Q: The target is a lipocalin-like domain-containing protein from Synechococcales: MGLSWLKPSAALLLSTALMGAGFPQPDAKRMVGTWVLTDNDNVPFNLILRSDGSSLTVIGKRHPDLGKPQRMTRNQLLETGSWQRWGNGIRSTYPDGWTDTIQIGPAGPVQWSWKPGSSLNGAPSNHGKAVQLNSLEMGWVGAYKLAPTQKEKTAYLAVLTSNGLAFNNIDQVADGSWSLRTNGSVLIKWTSGWRSLLQRPSTGIPSPGQRFAVQHWRPGVSLDAPASANRSGQRL

The starting binder is a nanobody: QLQLVESGGGLVQAGGSLRLSCTASGSTDLMGWFRQGPGKEREFVAVIDFDDGKIYYVDSVKGRFTISRDNAKNTLYLQMNSLKSEDTAVYYCAAQGEGEEMRMYWGKGTRVTVSS

Backbone model:
């Protein structure tokens, strides 16, 4: 953990620290969308900025051990927050006190992040690149709530990341991969052997709050067989 | 919290056999075996659905592996015959508790090494 990233001395970058309060301005529309941010270790996570001023992160530096068998918490999968213009970029804040920023630097957008209790005038806790996604296929990147069934009475969360990974908070081995079907629905292949199909609504990829049908198949069951379970999903 | 304990792994020559065991601490609706080979993702091997008795195998082990259950001991077995080097992996027992769906519990795994 070197100190070389702690205080970028470029005068242009430092001049951004004191602006941007309140709800995002109309000219912030170009920042709306899905971003890939990397941390100090080049580990990617997604930040979604929405036109209503809300924000959402999925899988990031807050998740310590993705490959080990353990049940994930909500905060390991996602965080919901709000964002606003800040300097020449944006600031996204969350109830747990973390702050993410995207700042426009000379070589393109970058991210700086601060853990709870840190001064935004001080060195960031984390930094890396920021890239805005332009792919419509990546419109499913985000977080989803899956409703209980008659058999499984626990609602749970699933997240889809821009690097084709999926995670949930119901299984001890909570990871999987996702891909698009030809009809634009999402197939998730969970490491547990379960498969989940997030069915694309006729209106397109779900908007925040929109519900859609989800089907699941037990390990070993063919996707051509009747689904083993059906749920309502809702995009967060 | 359902607990699963595997045993029976070891080193075996190609063409040989091993039998894996897994004991569950409580009632299950489904139990199965998964494996993770070197540099590979964890994959499904075999599962038995206790609600309807159906058994499923991944194609690569059909005819060589047999999954079975001893209900009195709450124990799942995997008989592995005609072992090949590509069967080398850590084998994990997994189970779904009674009345659960998508929620899986996992053992710590038992290593199987097939030498040529």
């Amino acid at each position: 953990m070197g100190l070389s990233w702690l205080k970028p001395s470029a005068a242009l970058l430092l001049s951004t620290a004191l602006m941007g309060a309140g709800f995002p301005q109309p000219d912030a529309k170009r920042m709306v969308g899905t971003w890939v941010l990397t941390d100090n270790d080049n580990v990617p996570f997604n930040l979604i900025l929405r036109s209503d001023g809300s924000s959402l992160t999925v899988i990031g530096k807050r998740h310590p051990d993705l490959g080990k068998p353990q049940r994930m918490t909500r905060n390991q999968l996602l965080e919901t927050g709000s964002w606003q213009r800040w300097g020449n970029g944006i600031r996204s804040t969350y109830p747990d006190g973390w702050t993410d920023t995207i700042q426009i630097g000379p070589a393109g957008p970058v991210q700086w992040s601060w853990k709870p209790g840190s001064s935004l005038n001080g060195a960031p806790s984390n930094h890396g690149k920021a890239v805005q996604l332009n792919s419509l296929e990546m419109g499913w990147v985000g977080a989803y709530k899956l409703a209980p069934t008659q058999k499984e009475k626990t609602a749970y969360l699933a997240v889809l990341t821009s690097n084709g990974l999926a995670f949930n908070n119901i299984d001890q081995v909570a990871d999987g991969s996702w891909s698009l079907r030809t009809n634009g629905s999402v197939l998730i292949k969970w490491t547990s052997g379960w498969r989940s199909l997030l069915q694309r609504p006729s209106t397109g990829i779900p908007s925040p709050g929109q519900r859609f049908a989800v089907q699941h198949w037990r390990p070993g069951v063919s996707l051509d067989a009747p689904a083993s379970a059906n749920r309502s999903g809702q995009r967060l | 919290q359902l607990q699963l304990v595997e045993s029976g792994g070891g080193l075996v020559q190609a063409g040989g056999s091993l039998r894996l065991s897994c004991t569950a601490s409580g009632s299950t609706d489904l139990m199965g075996w998964f494996r993770q080979g070197p540099g590979k993702e964890r994959e499904f091997v075999a599962v038995i659905d206790f609600d309807d008795g159906k058994i499923y195998y991944v194609d690569s082990v059909k005819g060589r592996f047999t999954i079975s259950r001893d209900n009195a001991k709450n124990t799942l077995y995997l008989q592995m015959n005609s072992l090949k080097s590509e069967d080398t992996a850590v084998y994990y027992c997994a189970a779904q508790g009674e009345g659960e769906e998508m929620r899986m519990y996992w053992g710590k795994g038992t290593r199987v090494t097939v030498s040529s």

A: Every structure and effect on binding discussed here is computed, not measured.

Q: Numbering each chain sequentially, what does R103E/M104E do to the binder?

A: Predicted affinity is far lower. In the parent, R103 forms a salt bridge with target E152, hydrogen-bonds to T154 and touches I170, though it lies near the like-charged R71. Binder M104 rests against target D171 and W194. The mutant cannot be placed reliably. Glutamates may be repelled by E152 and D171, but neither change can be blamed alone.

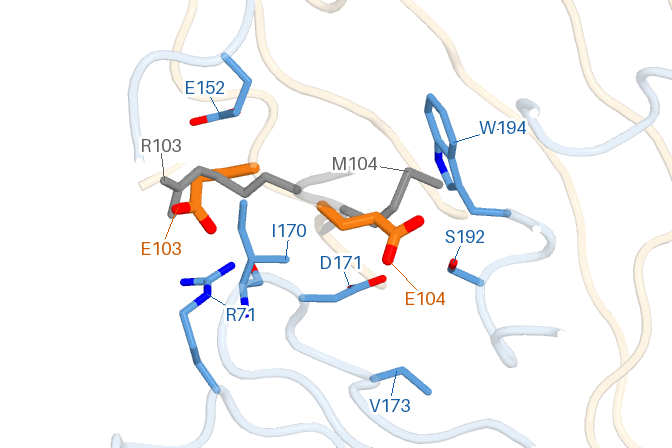
R103E/M104E laid onto the parent's pose near target R71, E152, D171 and W194, with old side chains gray, new ones orange and target residues blue. Each close-up shows one of several predicted models, with close polar atoms joined by dashes; some don't hold up in repeat predictions, and the text doesn't count them.

Q: What about E101K?

A: It is expected to hurt badly. Binder E101 hydrogen-bonds to target T149, makes a backbone hydrogen bond with E152, and fits against K151, E152 and A229. The lysine mutant has no dependable pose, perhaps because a positive charge is unwelcome beside target K151.

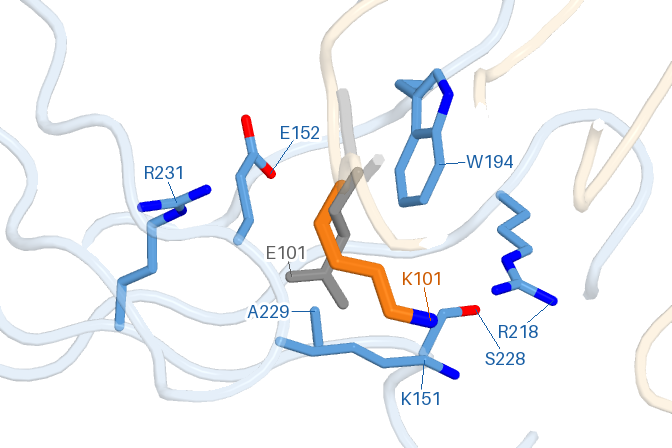
E101K with target K151, E152, A229 and R231.

Q: How does M104H fare?

A: It underperforms greatly in silico. The way it binds is uncertain, but a rigid, polar ring may fit against target D171 and W194 less well than flexible methionine does.

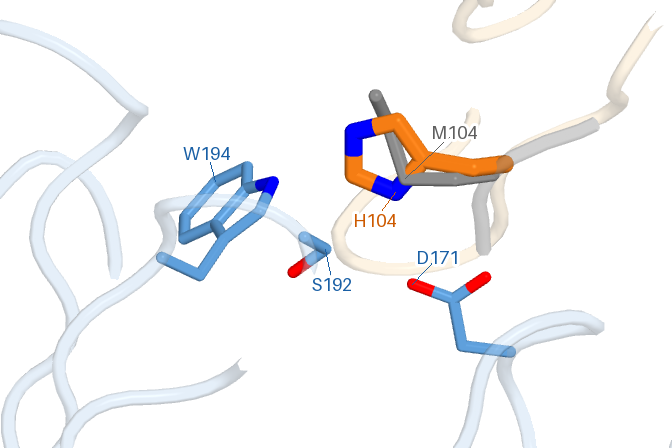
M104H beside target D171, S192 and W194.

Q: And G99D?

A: Predicted affinity is much lower. Binder G99 only grazes target K151 and E152, and the mutant's placement is unresolved, so contacts explain little. Repulsion from E152 or lost backbone freedom could contribute.

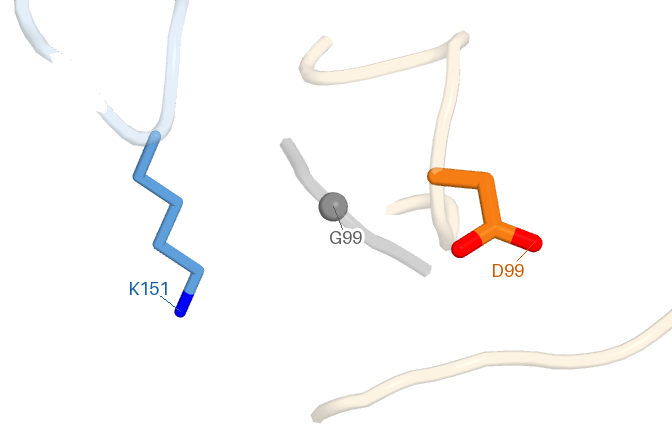
G99D laid onto the parent's pose near target K151.

Q: What happens with M104Y?

A: This change is expected to hurt severely. No trustworthy pose emerges to show what replaces methionine's packing against target D171 and W194. Since histidine also fares poorly, the site may prefer a slender, flexible side chain to a ring.

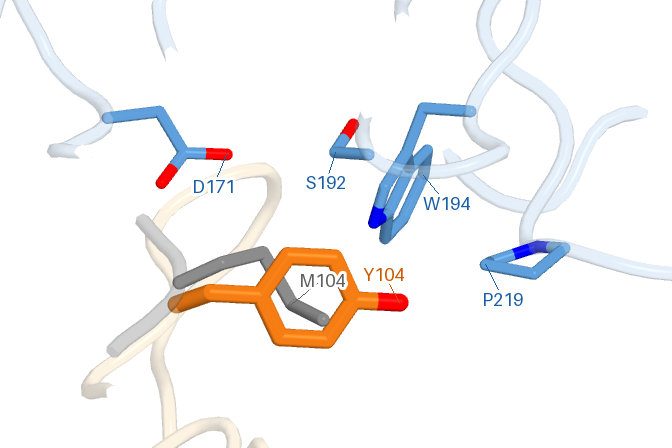
M104Y with target D171, S192, W194 and P219.

Q: What does D51A do?

A: It underperforms in silico, so the starting design remains the parent. Binder D51 forms a salt bridge with target K151, whereas alanine makes no lasting contact. Losing a negative charge near the target's basic residues is a plausible cost.

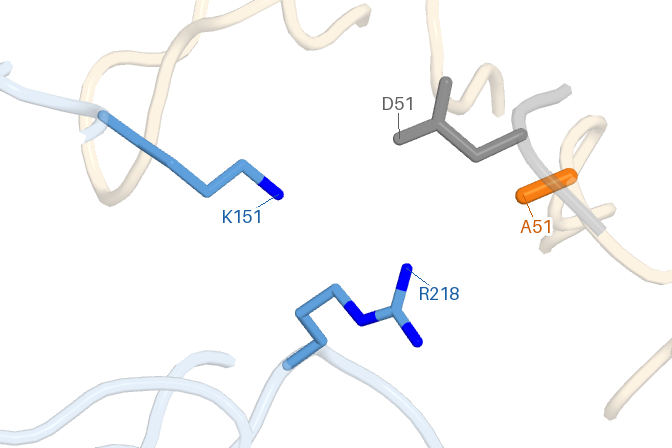
D51A near target K151 and R218.

Q: How about D49Y?

A: Predicted affinity is higher, and this mutant becomes the parent. Binder D49 forms a salt bridge with target R218; tyrosine instead lies against that arginine and hydrogen-bonds to the backbone of P219. These gains apparently outweigh both that bridge and losses elsewhere: binder L30 and F34 leave target R218 and P219, respectively, and binder D51 loses its bridge to target K151.

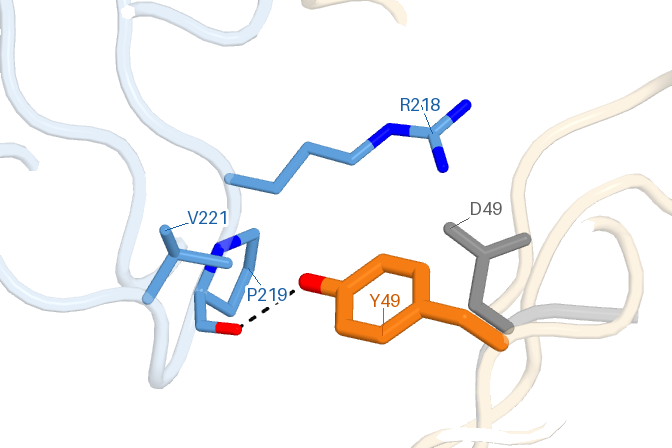
D49Y with target R218, P219 and V221.

Q: What is the effect of M102I?

A: It is expected to hurt. In the new parent, M102 nestles among target W190, W194 and H216. Isoleucine keeps W194 but trades the others for Y156 and I170. Its shorter, branched side chain probably reaches less far into this aromatic pocket.

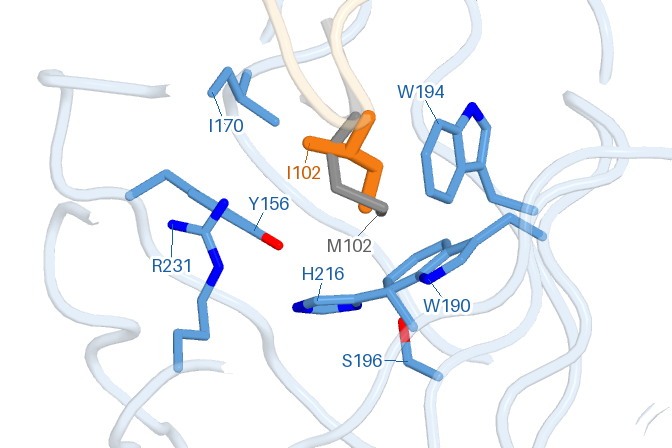
M102I among target Y156, I170, W190, W194 and H216.

Q: And Y49V/R103L?

A: The pair underperforms by a wide margin in silico. Valine still touches target R218 but cannot make tyrosine's hydrogen bond to P219. Leucine keeps the contact with target I170 and removes the like charge near R71. Binder L30 and F34 regain their earlier contacts, while binder M104 loses target D171. The missing hydrogen bond may matter, but the two effects cannot be separated.

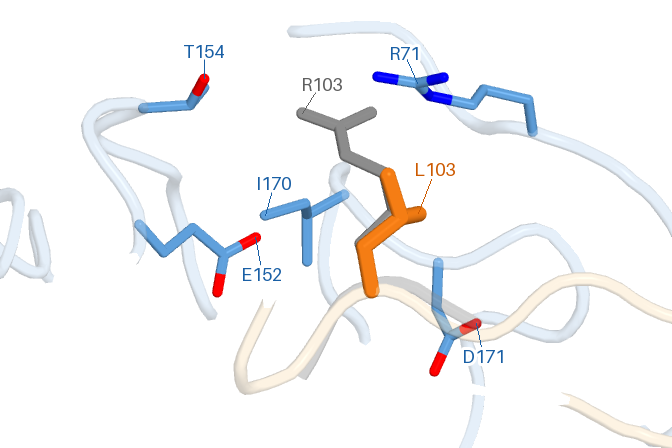
R103L with target R71, E152, T154 and I170.

Q: What does E101R do?

A: Predicted affinity is far lower. In this parent, E101 keeps its earlier contacts and adds a salt bridge to target R231. The arginine mutant finds no convincing pose. As with lysine, a positive charge near target K151 and R231 is the likely problem.

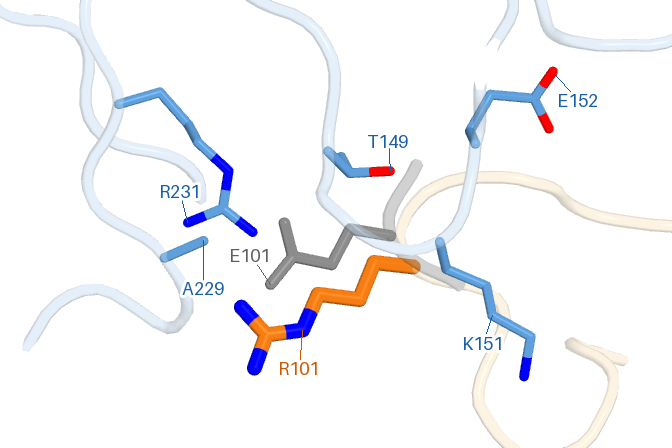
E101R near target T149, K151, E152 and R231.

Q: What about E100R?

A: It is expected to hurt a great deal. Binder E100 only brushes target K151 and E152, and the mutant's position on the target is unclear. The contacts do not explain so large a drop.

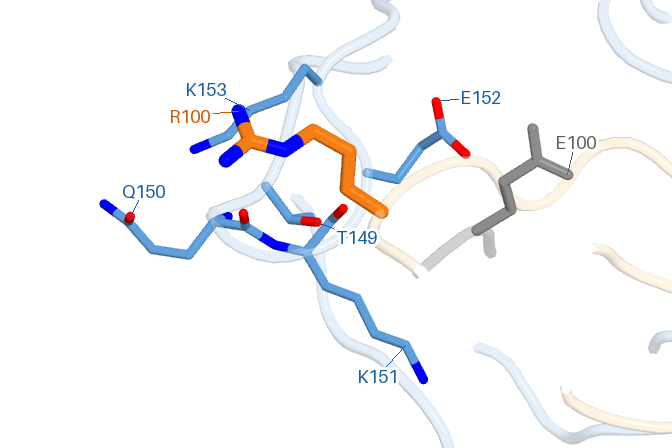
E100R laid onto the parent's pose near target K151, E152 and K153.

Q: How does Y56E/G99L compare?

A: It underperforms sharply in silico. Binder Y56 covers target G220 and V221, while glutamate retains only G220. Leucine, like the glycine it replaces, hardly meets target K151 and E152, and binder F34 regains target P219. Losing nonpolar contact with V221 could be costly, though either change may be responsible.

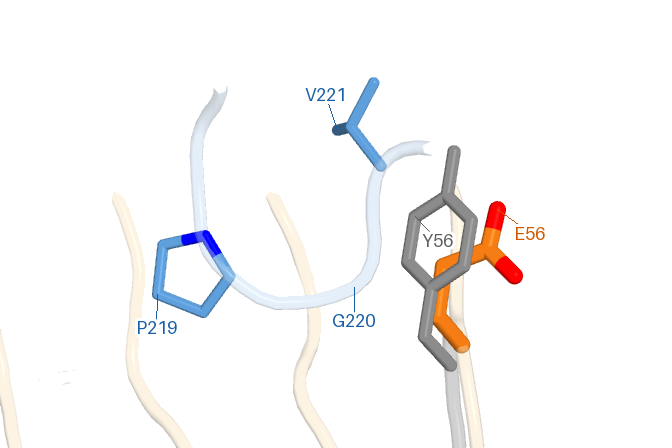
Y56E beside target P219, G220 and V221.

Q: What comes of F50L/G99N?

A: The pair is expected to help, and both changes join D49Y in the parent. Neither phenylalanine nor leucine at binder position 50 contacts the target consistently, and N99 still only skims target K151 and E152. Binder F34 regains target P219, but that also happens in mutants that fare poorly. The benefit may be indirect, through the binder's own shape, and neither change can take sole credit.

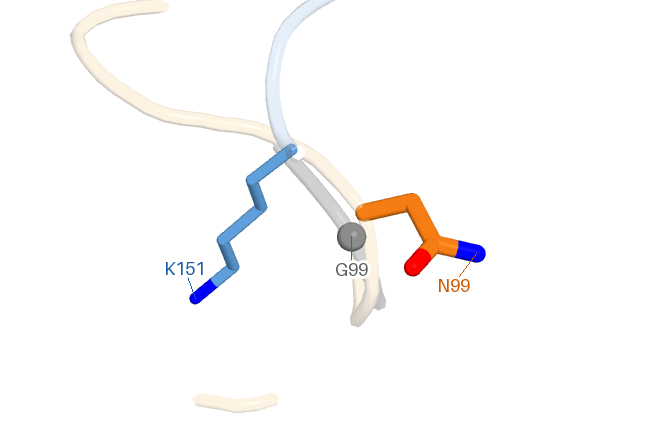
G99N near target K151.

Q: And Q96E?

A: It outperforms the parent in silico and is kept. Binder Q96 scarcely reaches target W194 and R218, whereas glutamate presses against W194 and hydrogen-bonds to it, presumably at the indole NH. Binder E101 gains packing with W194 and loses it with target E152, while the backbone of binder M104 forms hydrogen bonds to target R71 and the Q172 backbone. This suggests that the binder's loop settles more closely onto the target.

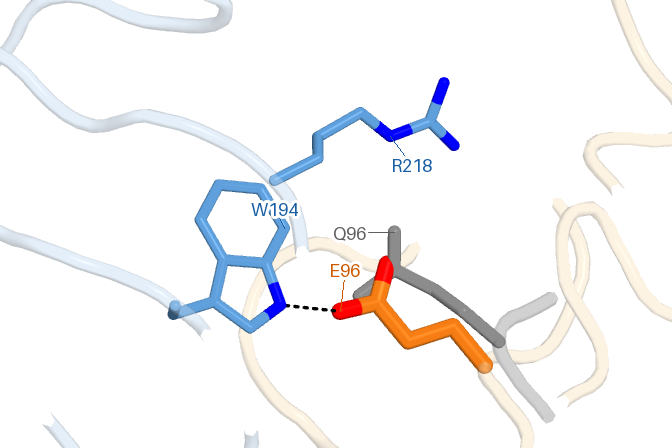
Q96E with target W194 and R218.

Q: Which design is best overall?

A: The one carrying D49Y/F50L/Q96E/G99N. Its predicted affinity is far higher than the starting design's, and its interface is modelled with confidence.

Its sequence is: QLQLVESGGGLVQAGGSLRLSCTASGSTDLMGWFRQGPGKEREFVAVIYLDDGKIYYVDSVKGRFTISRDNAKNTLYLQMNSLKSEDTAVYYCAAEGENEEMRMYWGKGTRVTVSS

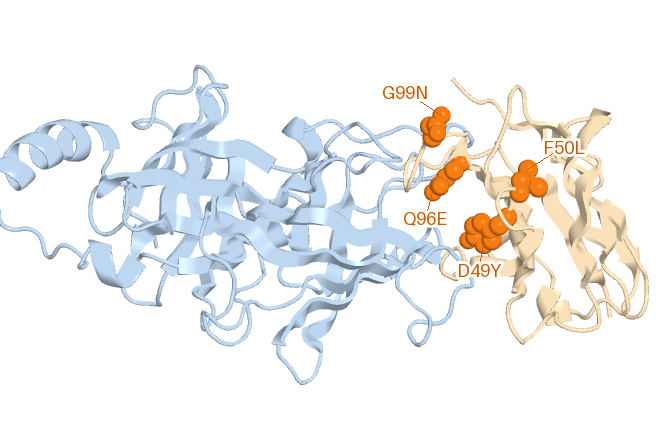
The whole final complex, with the target pale blue, the binder pale orange and the side chains of D49Y/F50L/Q96E/G99N as orange spheres.

Q: What does this target want from a binder?

A: The predictions favor an interface centered on target W194, with flexible methionines at binder positions 102 and 104 and a hydrogen-bonding glutamate at 96. They also favor binder E101 beside target K151 and R231, and tyrosines at binder positions 49 and 56 along the target loop from R218 to V221, although Y56 is never changed alone.

In the best design, binder D29, D51 and R103 form salt bridges with target K151, R218 and E152, respectively, and binder W106 hydrogen-bonds to target D171. Binder L50 and N99 are supported only as a pair.

On the binder, the predictions argue against positive charge at 100 or 101, rings at 104, isoleucine at 102, aspartate at 99 and trimming D51 to alanine.